# Edits to a minibinder against an Amycolatopsis DUF1579 protein

The starting design was a 78-residue, three-helix minibinder that lay across loops and strands of a DUF1579 domain-containing protein from Amycolatopsis.

Target sequence: MDTRLIGYWSDQEVHPGSPEYTELGFRADGSGWMYWASWSTEFVVHRFGWHLPAPGMLIGRLHLTVGGEWSMDGGDVTHLAEYREEVDTVVELGWAIGPGPELTLDRPLDDALGGRRFRPVEEGGTDPTPAGA

Starting design: SLSLKEQNKKIVEVIEEAVGSDDEELIAEAKELLAKFRSDIEEEAEKGGSPRMYKFAMKIAESKEYFVELLFEKAKSR

Co-folded model of the target and the binder:
């Protein structure tokens, strides 16, 4: 099993002045998440299962979408969920890791939000598991 | 004094107005607001604010600082 995808990824270094921020988490147990946030305090979290059916291919099985507003008052980052949707959506996409290392997806996990090029991070800056779910 | 959330919203408003006008005074105002924002984030971290909040807030501040510097360089080259 190709383990290079496992970890945390962010597009901030690729687009350092962007008003939007996307982070991906791929866990070894086959769970994952996509976090998107904007300067205008919007956020979206997708939670998914994933597997690698073939070299360079990724299947994501989205099961939960949460969205709303983030805040950094009160000594921690908080997320006010304005909607929560259980979904059953399959996304198939190509992936590669090149020099950098840089993860490239051949399409965004969510076409409406974008996010295709990522650099590794040691820890998700807003890991949504304790806050977003 | 404004909370971090209020400062963030104010900074976004000033940046958006600066983009529409290329007004050097608005760009300078955005820089001043961002300096205070960063200082207040650092103060919250010193008071025992969560490392997660600090990391997120600094990420947000840095992206705005980078964008404002691009606006400044664009305005200077006119």
């Amino acid at each position: 099993m190709d383990t290079r995808l496992i970890g945390y990824w962010s597009d901030q270094e690729v687009h350092p002045g962007s008003p939007e921020y996307t982070e991906l988490g791929f866990r070894a147990d086959g769970s994952g998440w996509m976090y998107w946030a904007s300067w205008s305090t919007e956020f979206v979290v997708h939670r998914f299962g994933w597997h690698l059916p073939a070299p360079g291919m990724l299947i994501g099985r989205l099961h939960l979408t949460v969205g709303g507003e983030w805040s950094m008052d009160g000594g921690d980052v908080t997320h006010l969920a304005e909607y929560r949707e259980e979904v059953d959506t399959v996304v198939e996409l190509g992936w590669a890791i090149g020099p950098g290392p840089e993860l490239t997806l051949d399409r965004p996990l969510d076409d409406a939000l974008g996010g295709r090029r990522f650099r590794p991070v040691e820890e998700g800056g807003t890991d949504p598991t304790p806050a977003g779910a | 004094s404004l909370s971090l959330k209020e400062q963030n919203k104010k900074i976004v408003e000033v940046i958006e107005e600066a983009v529409g006008s290329d007004d050097e005074e608005l760009i300078a105002e955005a820089k001043e607001l961002l300096a205070k924002f960063r200082s207040d984030i650092e103060e919250e971290a010193e008071k025992g604010g969560s490392p997660r909040m600090y990391k997120f807030a600094m990420k947000i501040a840095e992206s705005k600082e980078y964008f404002v510097e691009l606006l400044f360089e664009k305005a200077k080259s006119r």

The binder's N-terminal residues S3, L4 and K5 hydrogen-bonded to target D73, while L4 and F37 rested against target M72. Binder S50 and M53 met the same target loop at G75 and D76. Along helix 3, F56 and I60 contacted target W70, and K59 formed a salt bridge with target E23. Binder V12, I15, S63, K64 and F67 gathered around target W39.

All structures and binding effects described here were calculated, not measured. Each variant was made from, and compared with, the best design so far, called the reference. Edits always refer to the binder.

## Variant 1: F37K

F37K was predicted to impair binding severely. The helix 2 phenylalanine had lain against target M72, and with lysine no reliable binding arrangement emerged. A charge was probably a poor substitute for this nonpolar contact.

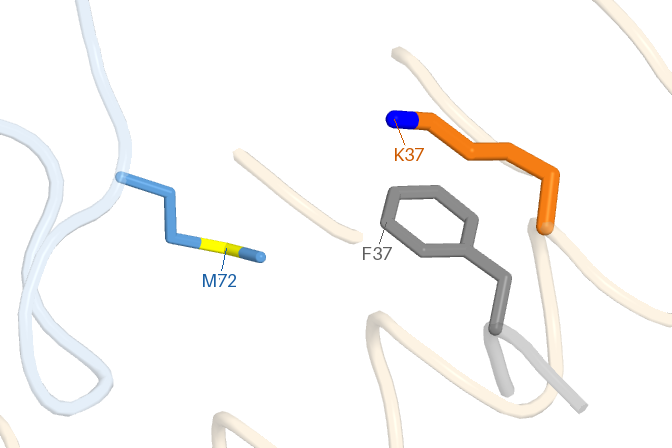
F37K beside target M72, with the old side chain gray, the new one orange and target residues blue. In every panel, a dashed line is a polar contact in that particular model; the discussion ignores those that don't recur across predictions.

## Variant 2: L4I

The calculation strongly disfavored L4I. At the start of helix 1, leucine had contacted target M72 and made a backbone hydrogen bond to target D73. The variant could not be placed with confidence, suggesting that shape mattered here beyond hydrophobicity.

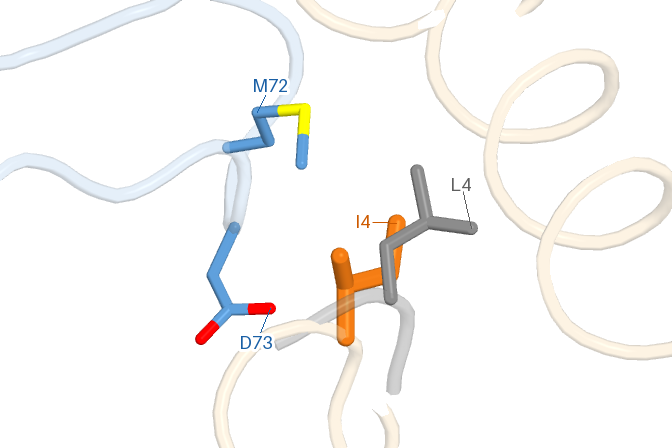
L4I with target M72 and D73.

## Variant 3: R52K and M53E

Together, R52K and M53E in helix 3 were predicted to be highly damaging. Position 52 remained marginal to the interface, while E53 kept methionine's contacts with target D76 and V77 but lost G75. The N-terminal links from S3 and L4 to target D73, and from K5 to target E69, also disappeared. Glutamate may have been repelled by target D76, although neither edit was isolated.

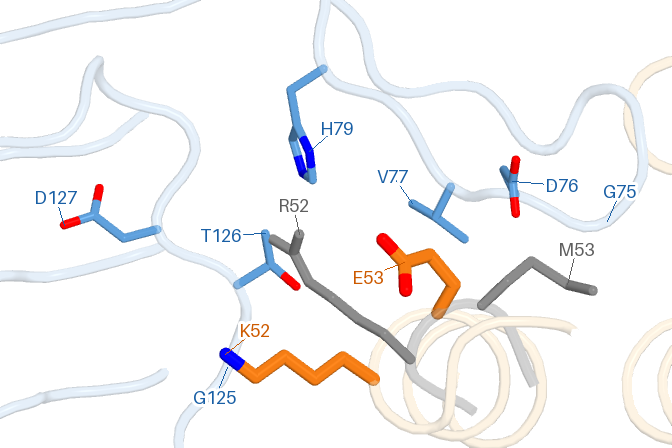
R52K and M53E with target residues including G75, D76, V77 and T126.

## Variant 4: F67L

F67L was predicted to be tolerated, with no clear gain, and was not retained. Leucine preserved the helix 3 contact with target W39 but lost G17, so the full aromatic ring appeared dispensable.

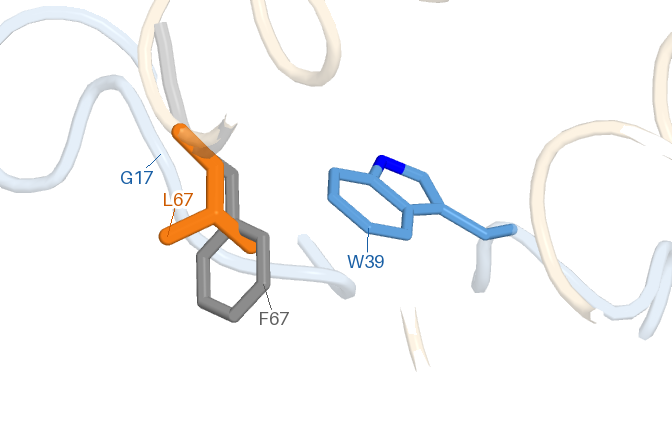
F67L with target G17 and W39.

## Variant 5: K9I

The calculation neither favored nor disfavored K9I, and the reference was unchanged. Neither side chain at this helix 1 position touched the target consistently, which fitted the neutral result.

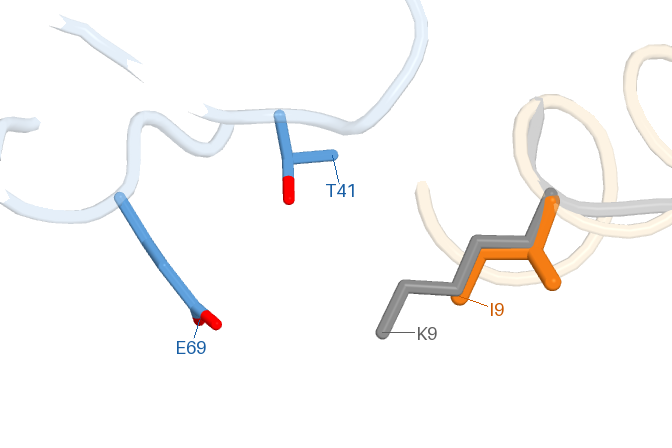
K9I with target T41 and E69.

## Variant 6: M53R

M53R was predicted to destabilize the complex greatly. Methionine had rested against target G75, D76 and V77, whereas the arginine variant had no dependable placement. There were therefore no new contacts to explain the loss.

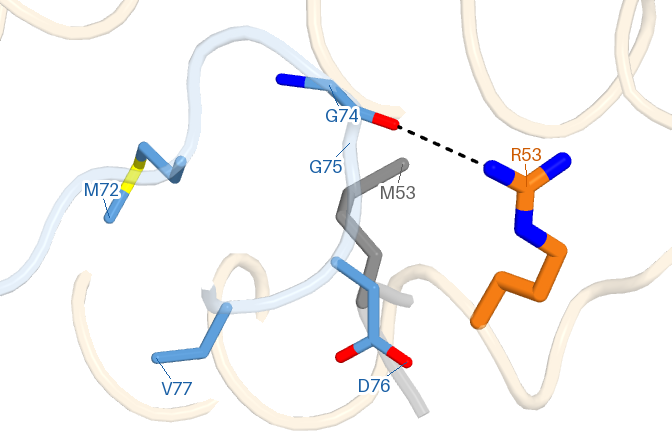
M53R with target M72 and G74 through V77.

## Variant 7: K9G and G49A

The pair K9G and G49A was predicted to improve binding, and both edits entered the reference. Position 9 still made no steady contact. In the loop before helix 3, alanine settled against target G75, which glycine had only grazed. Binder M53 also reached target M72, while K59 lost its hydrogen bond to target Y21. The added methyl group may have tightened the fit, but the edits' contributions were not separated.

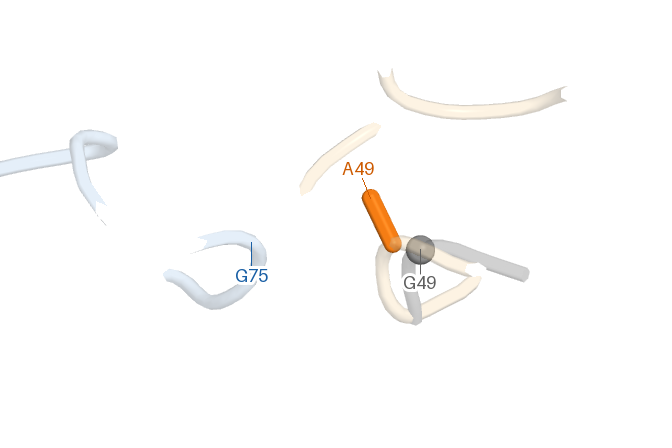
G49A beside target G75.

## Variant 8: K5H and S63Q

Combining K5H with S63Q was predicted to impair binding. Position 5 exchanged its salt bridge with target E69 for contact with target S71. In helix 3, serine had touched and hydrogen-bonded to target W39; glutamine instead met target Q12 and Y21 and bonded to the target backbone at S18 and E20. Leaving W39 may have been costly, though neither edit could be blamed alone.

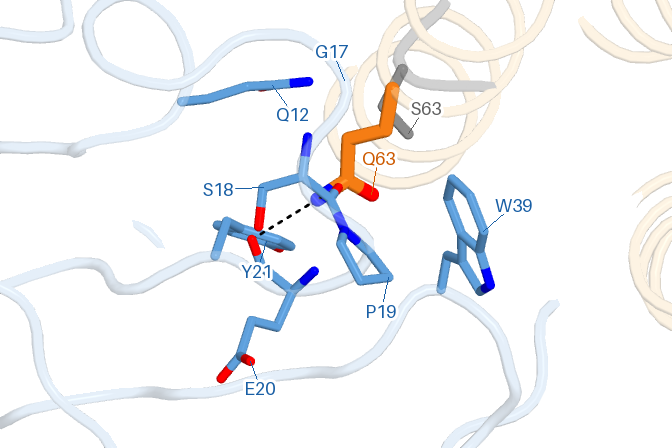
S63Q with target residues including Q12, S18, E20, Y21 and W39.

## Variant 9: K64M

K64M was favored by the calculation and carried forward. Both side chains contacted target W39 from helix 3, but uncharged methionine plausibly suited the indole ring better. Nearby, binder I60 gained contact with target W39, and A57 with target M72.

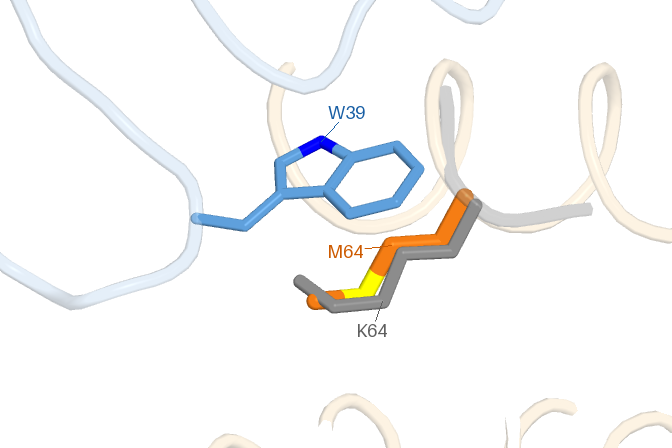
K64M beside target W39.

## Variant 10: L4D

L4D was predicted to be severely damaging. Aspartate still touched target M72 and added hydrogen bonds to the target backbone at M72 and D73, but brought its negative charge close to that of D73. Binder S3 and K5 lost their hydrogen bonds to the same residue. The new polar contacts apparently could not replace leucine's nonpolar fit.

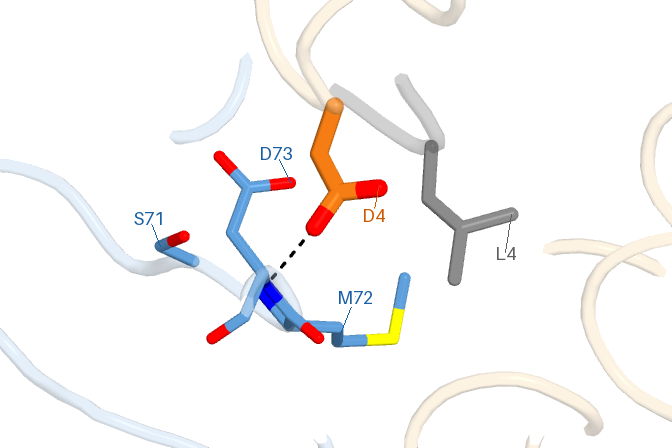
L4D with target S71, M72 and D73, the old binder superimposed on the new pose.

## Variant 11: M53I

The calculation disfavored M53I. Isoleucine kept the contacts with target M72, G75 and D76 and added V77. However, binder A49 parted from target G75, A57 from target M72, and K5 from target E69. Branching near the backbone may have disturbed the surrounding fit.

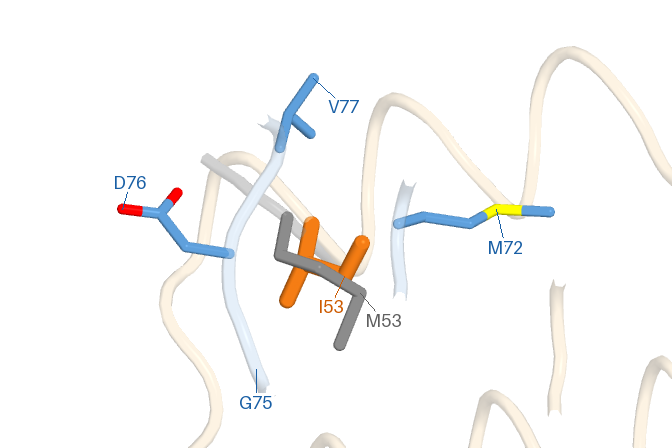
M53I with target M72, G75, D76 and V77.

## Variant 12: F67I

F67I was predicted to destabilize the complex. Like the tolerated leucine, isoleucine retained target W39 and lost G17, so the contacts did not explain the difference. Its β-branched shape may have suited this helical site less well.

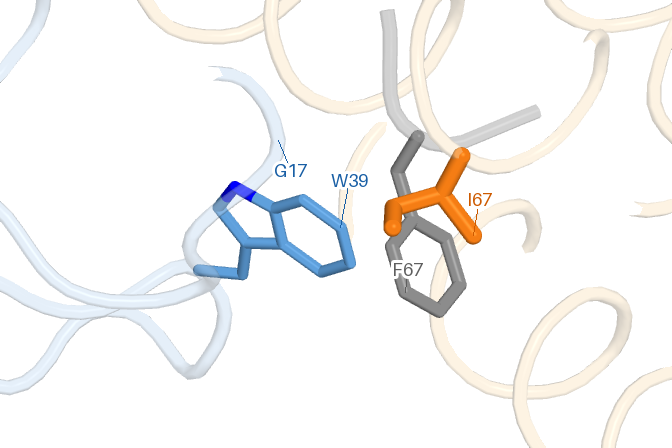
F67I with target G17 and W39.

## Variant 13: K5D

K5D was predicted to be advantageous and joined the reference. The salt bridge to target E69 was lost, but the backbone hydrogen bond to target D73 remained. Aspartate nestled against target S71 and D73, hydrogen-bonding to S71 and to the backbone of target M72. These short-range bonds apparently outweighed both the nearby like charge of D73 and the lost contacts of binder A57 with target M72 and I60 with target W70.

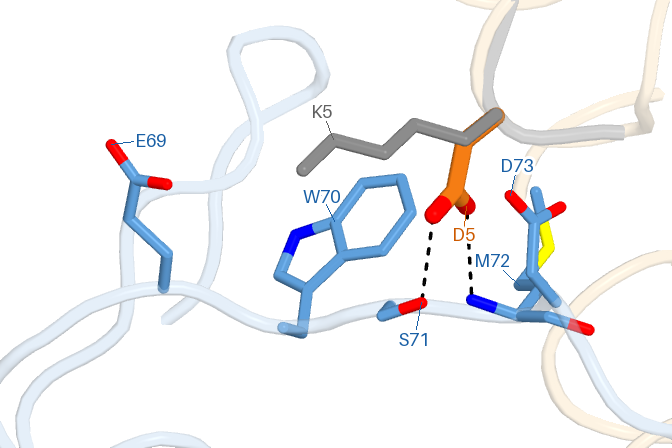
K5D with target E69 through D73.

## Variant 14: L4D and F56I

L4D with F56I was strongly disfavored by the calculation. Leucine had contacted target M72, and phenylalanine had spanned target Y35, W70, M72, V77 and T126; without them, no credible complex emerged. Because L4D alone had already been highly unfavorable, the share due to F56I was unclear.

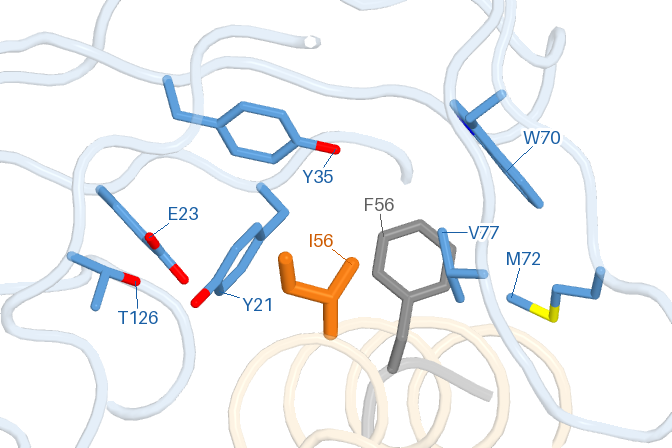
F56I with target residues including Y35, W70, M72, V77 and T126.

## Variant 15: M53R

M53R, applied to the current reference, was predicted to be tolerated but was not retained. Arginine kept methionine's contacts with target M72, G75 and D76, added V77, and hydrogen-bonded to the M72 backbone. The contrast with variant 6 suggested that the intervening edits had made the interface more accommodating.

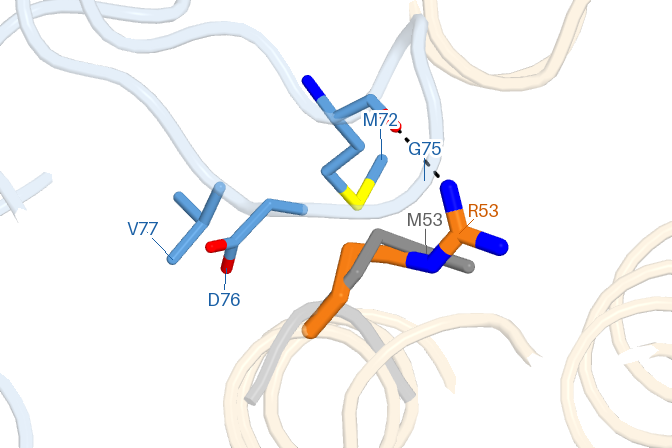
M53R with target M72, G75, D76 and V77.

## Variant 16: F56P

F56P was predicted to impair binding greatly. Of the broad target patch under phenylalanine, proline reached only V77. Binder A49 also lost target G75, and S50 its hydrogen bond to target D76. Besides removing the aromatic ring, proline may have distorted helix 3.

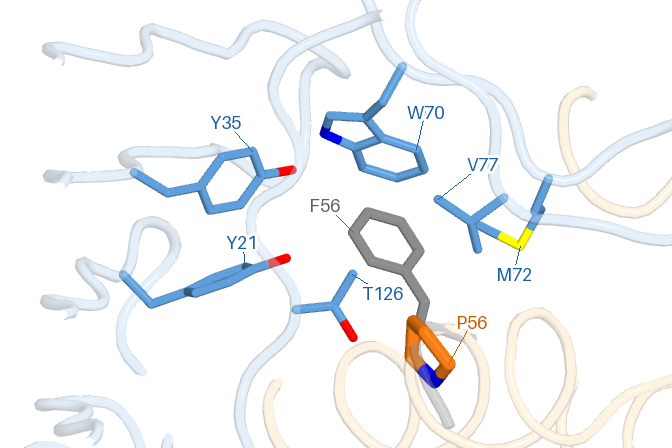
F56P with target Y21, Y35, W70, M72, V77 and T126.

## Variant 17: F56L

F56L was disfavored by the calculation. Leucine held on to target W70 and V77 but not Y35, M72 or T126. A smaller aliphatic side chain seemed unable to fill this partly aromatic site.

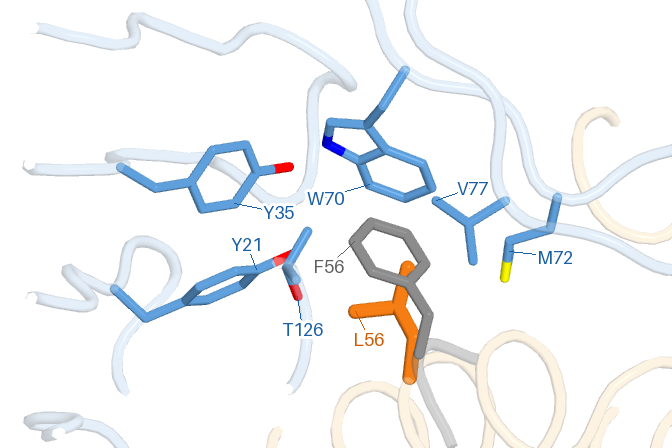
F56L with target Y21, Y35, W70, M72, V77 and T126.

## Variant 18: F37M

Predicted binding was essentially unchanged by F37M, and the reference stood. Methionine only brushed target M72, while binder N8 gained contact there. Alongside F37K, this suggested that nonpolar character mattered more than the ring, although the two edits were made in different references.

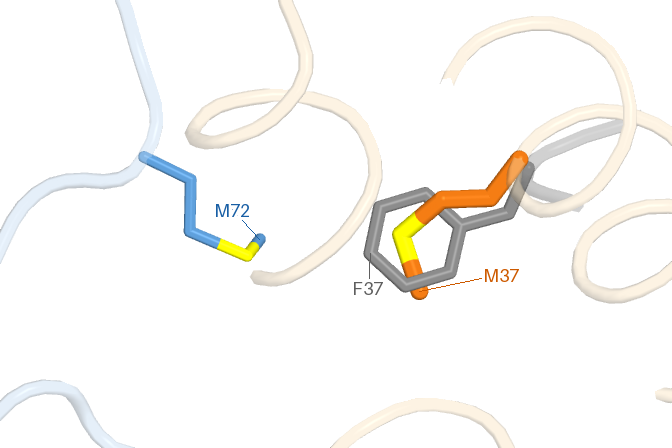
F37M beside target M72.

## Final design: K5D, K9G, G49A and K64M

The best design was variant 13, which the calculation strongly favored over the start and whose interface was modelled with confidence.

Final sequence: SLSLDEQNGKIVEVIEEAVGSDDEELIAEAKELLAKFRSDIEEEAEKGASPRMYKFAMKIAESMEYFVELLFEKAKSR

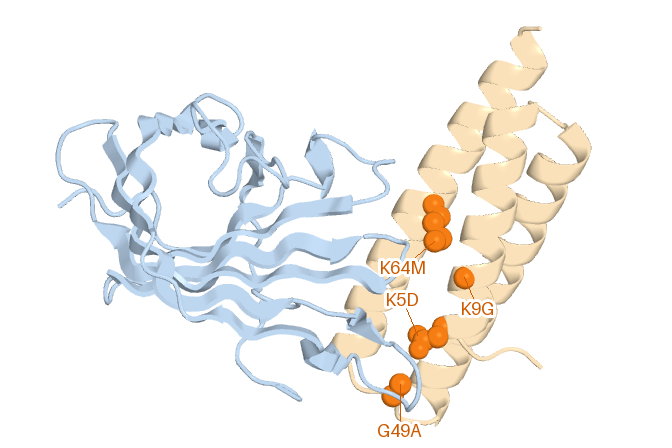
The final complex, with the target pale blue, the binder pale orange and side chains that differ from the start as orange spheres.

The predictions favored a binder that held both the target's S71–V77 stretch and its W39 loop. Along the former, they preferred leucine at binder position 4, a short hydrogen-bonding aspartate at 5, and a nonpolar residue at 37. Phenylalanine was favored at 56, where it bridged to target Y35, W70 and T126. Methionine was the dependable choice at 53, with arginine tolerated only in the later reference. Alanine at 49 was favored together with glycine at 9.

Around target W39, the predictions favored nonpolar cover from methionine at binder position 64 and phenylalanine or leucine at 67, with the hydrogen-bonding serine retained at 63. They argued against isoleucine at 4, 53 or 67, aspartate at 4, lysine at 37, leucine or proline at 56, and the pairs R52K with M53E and K5H with S63Q.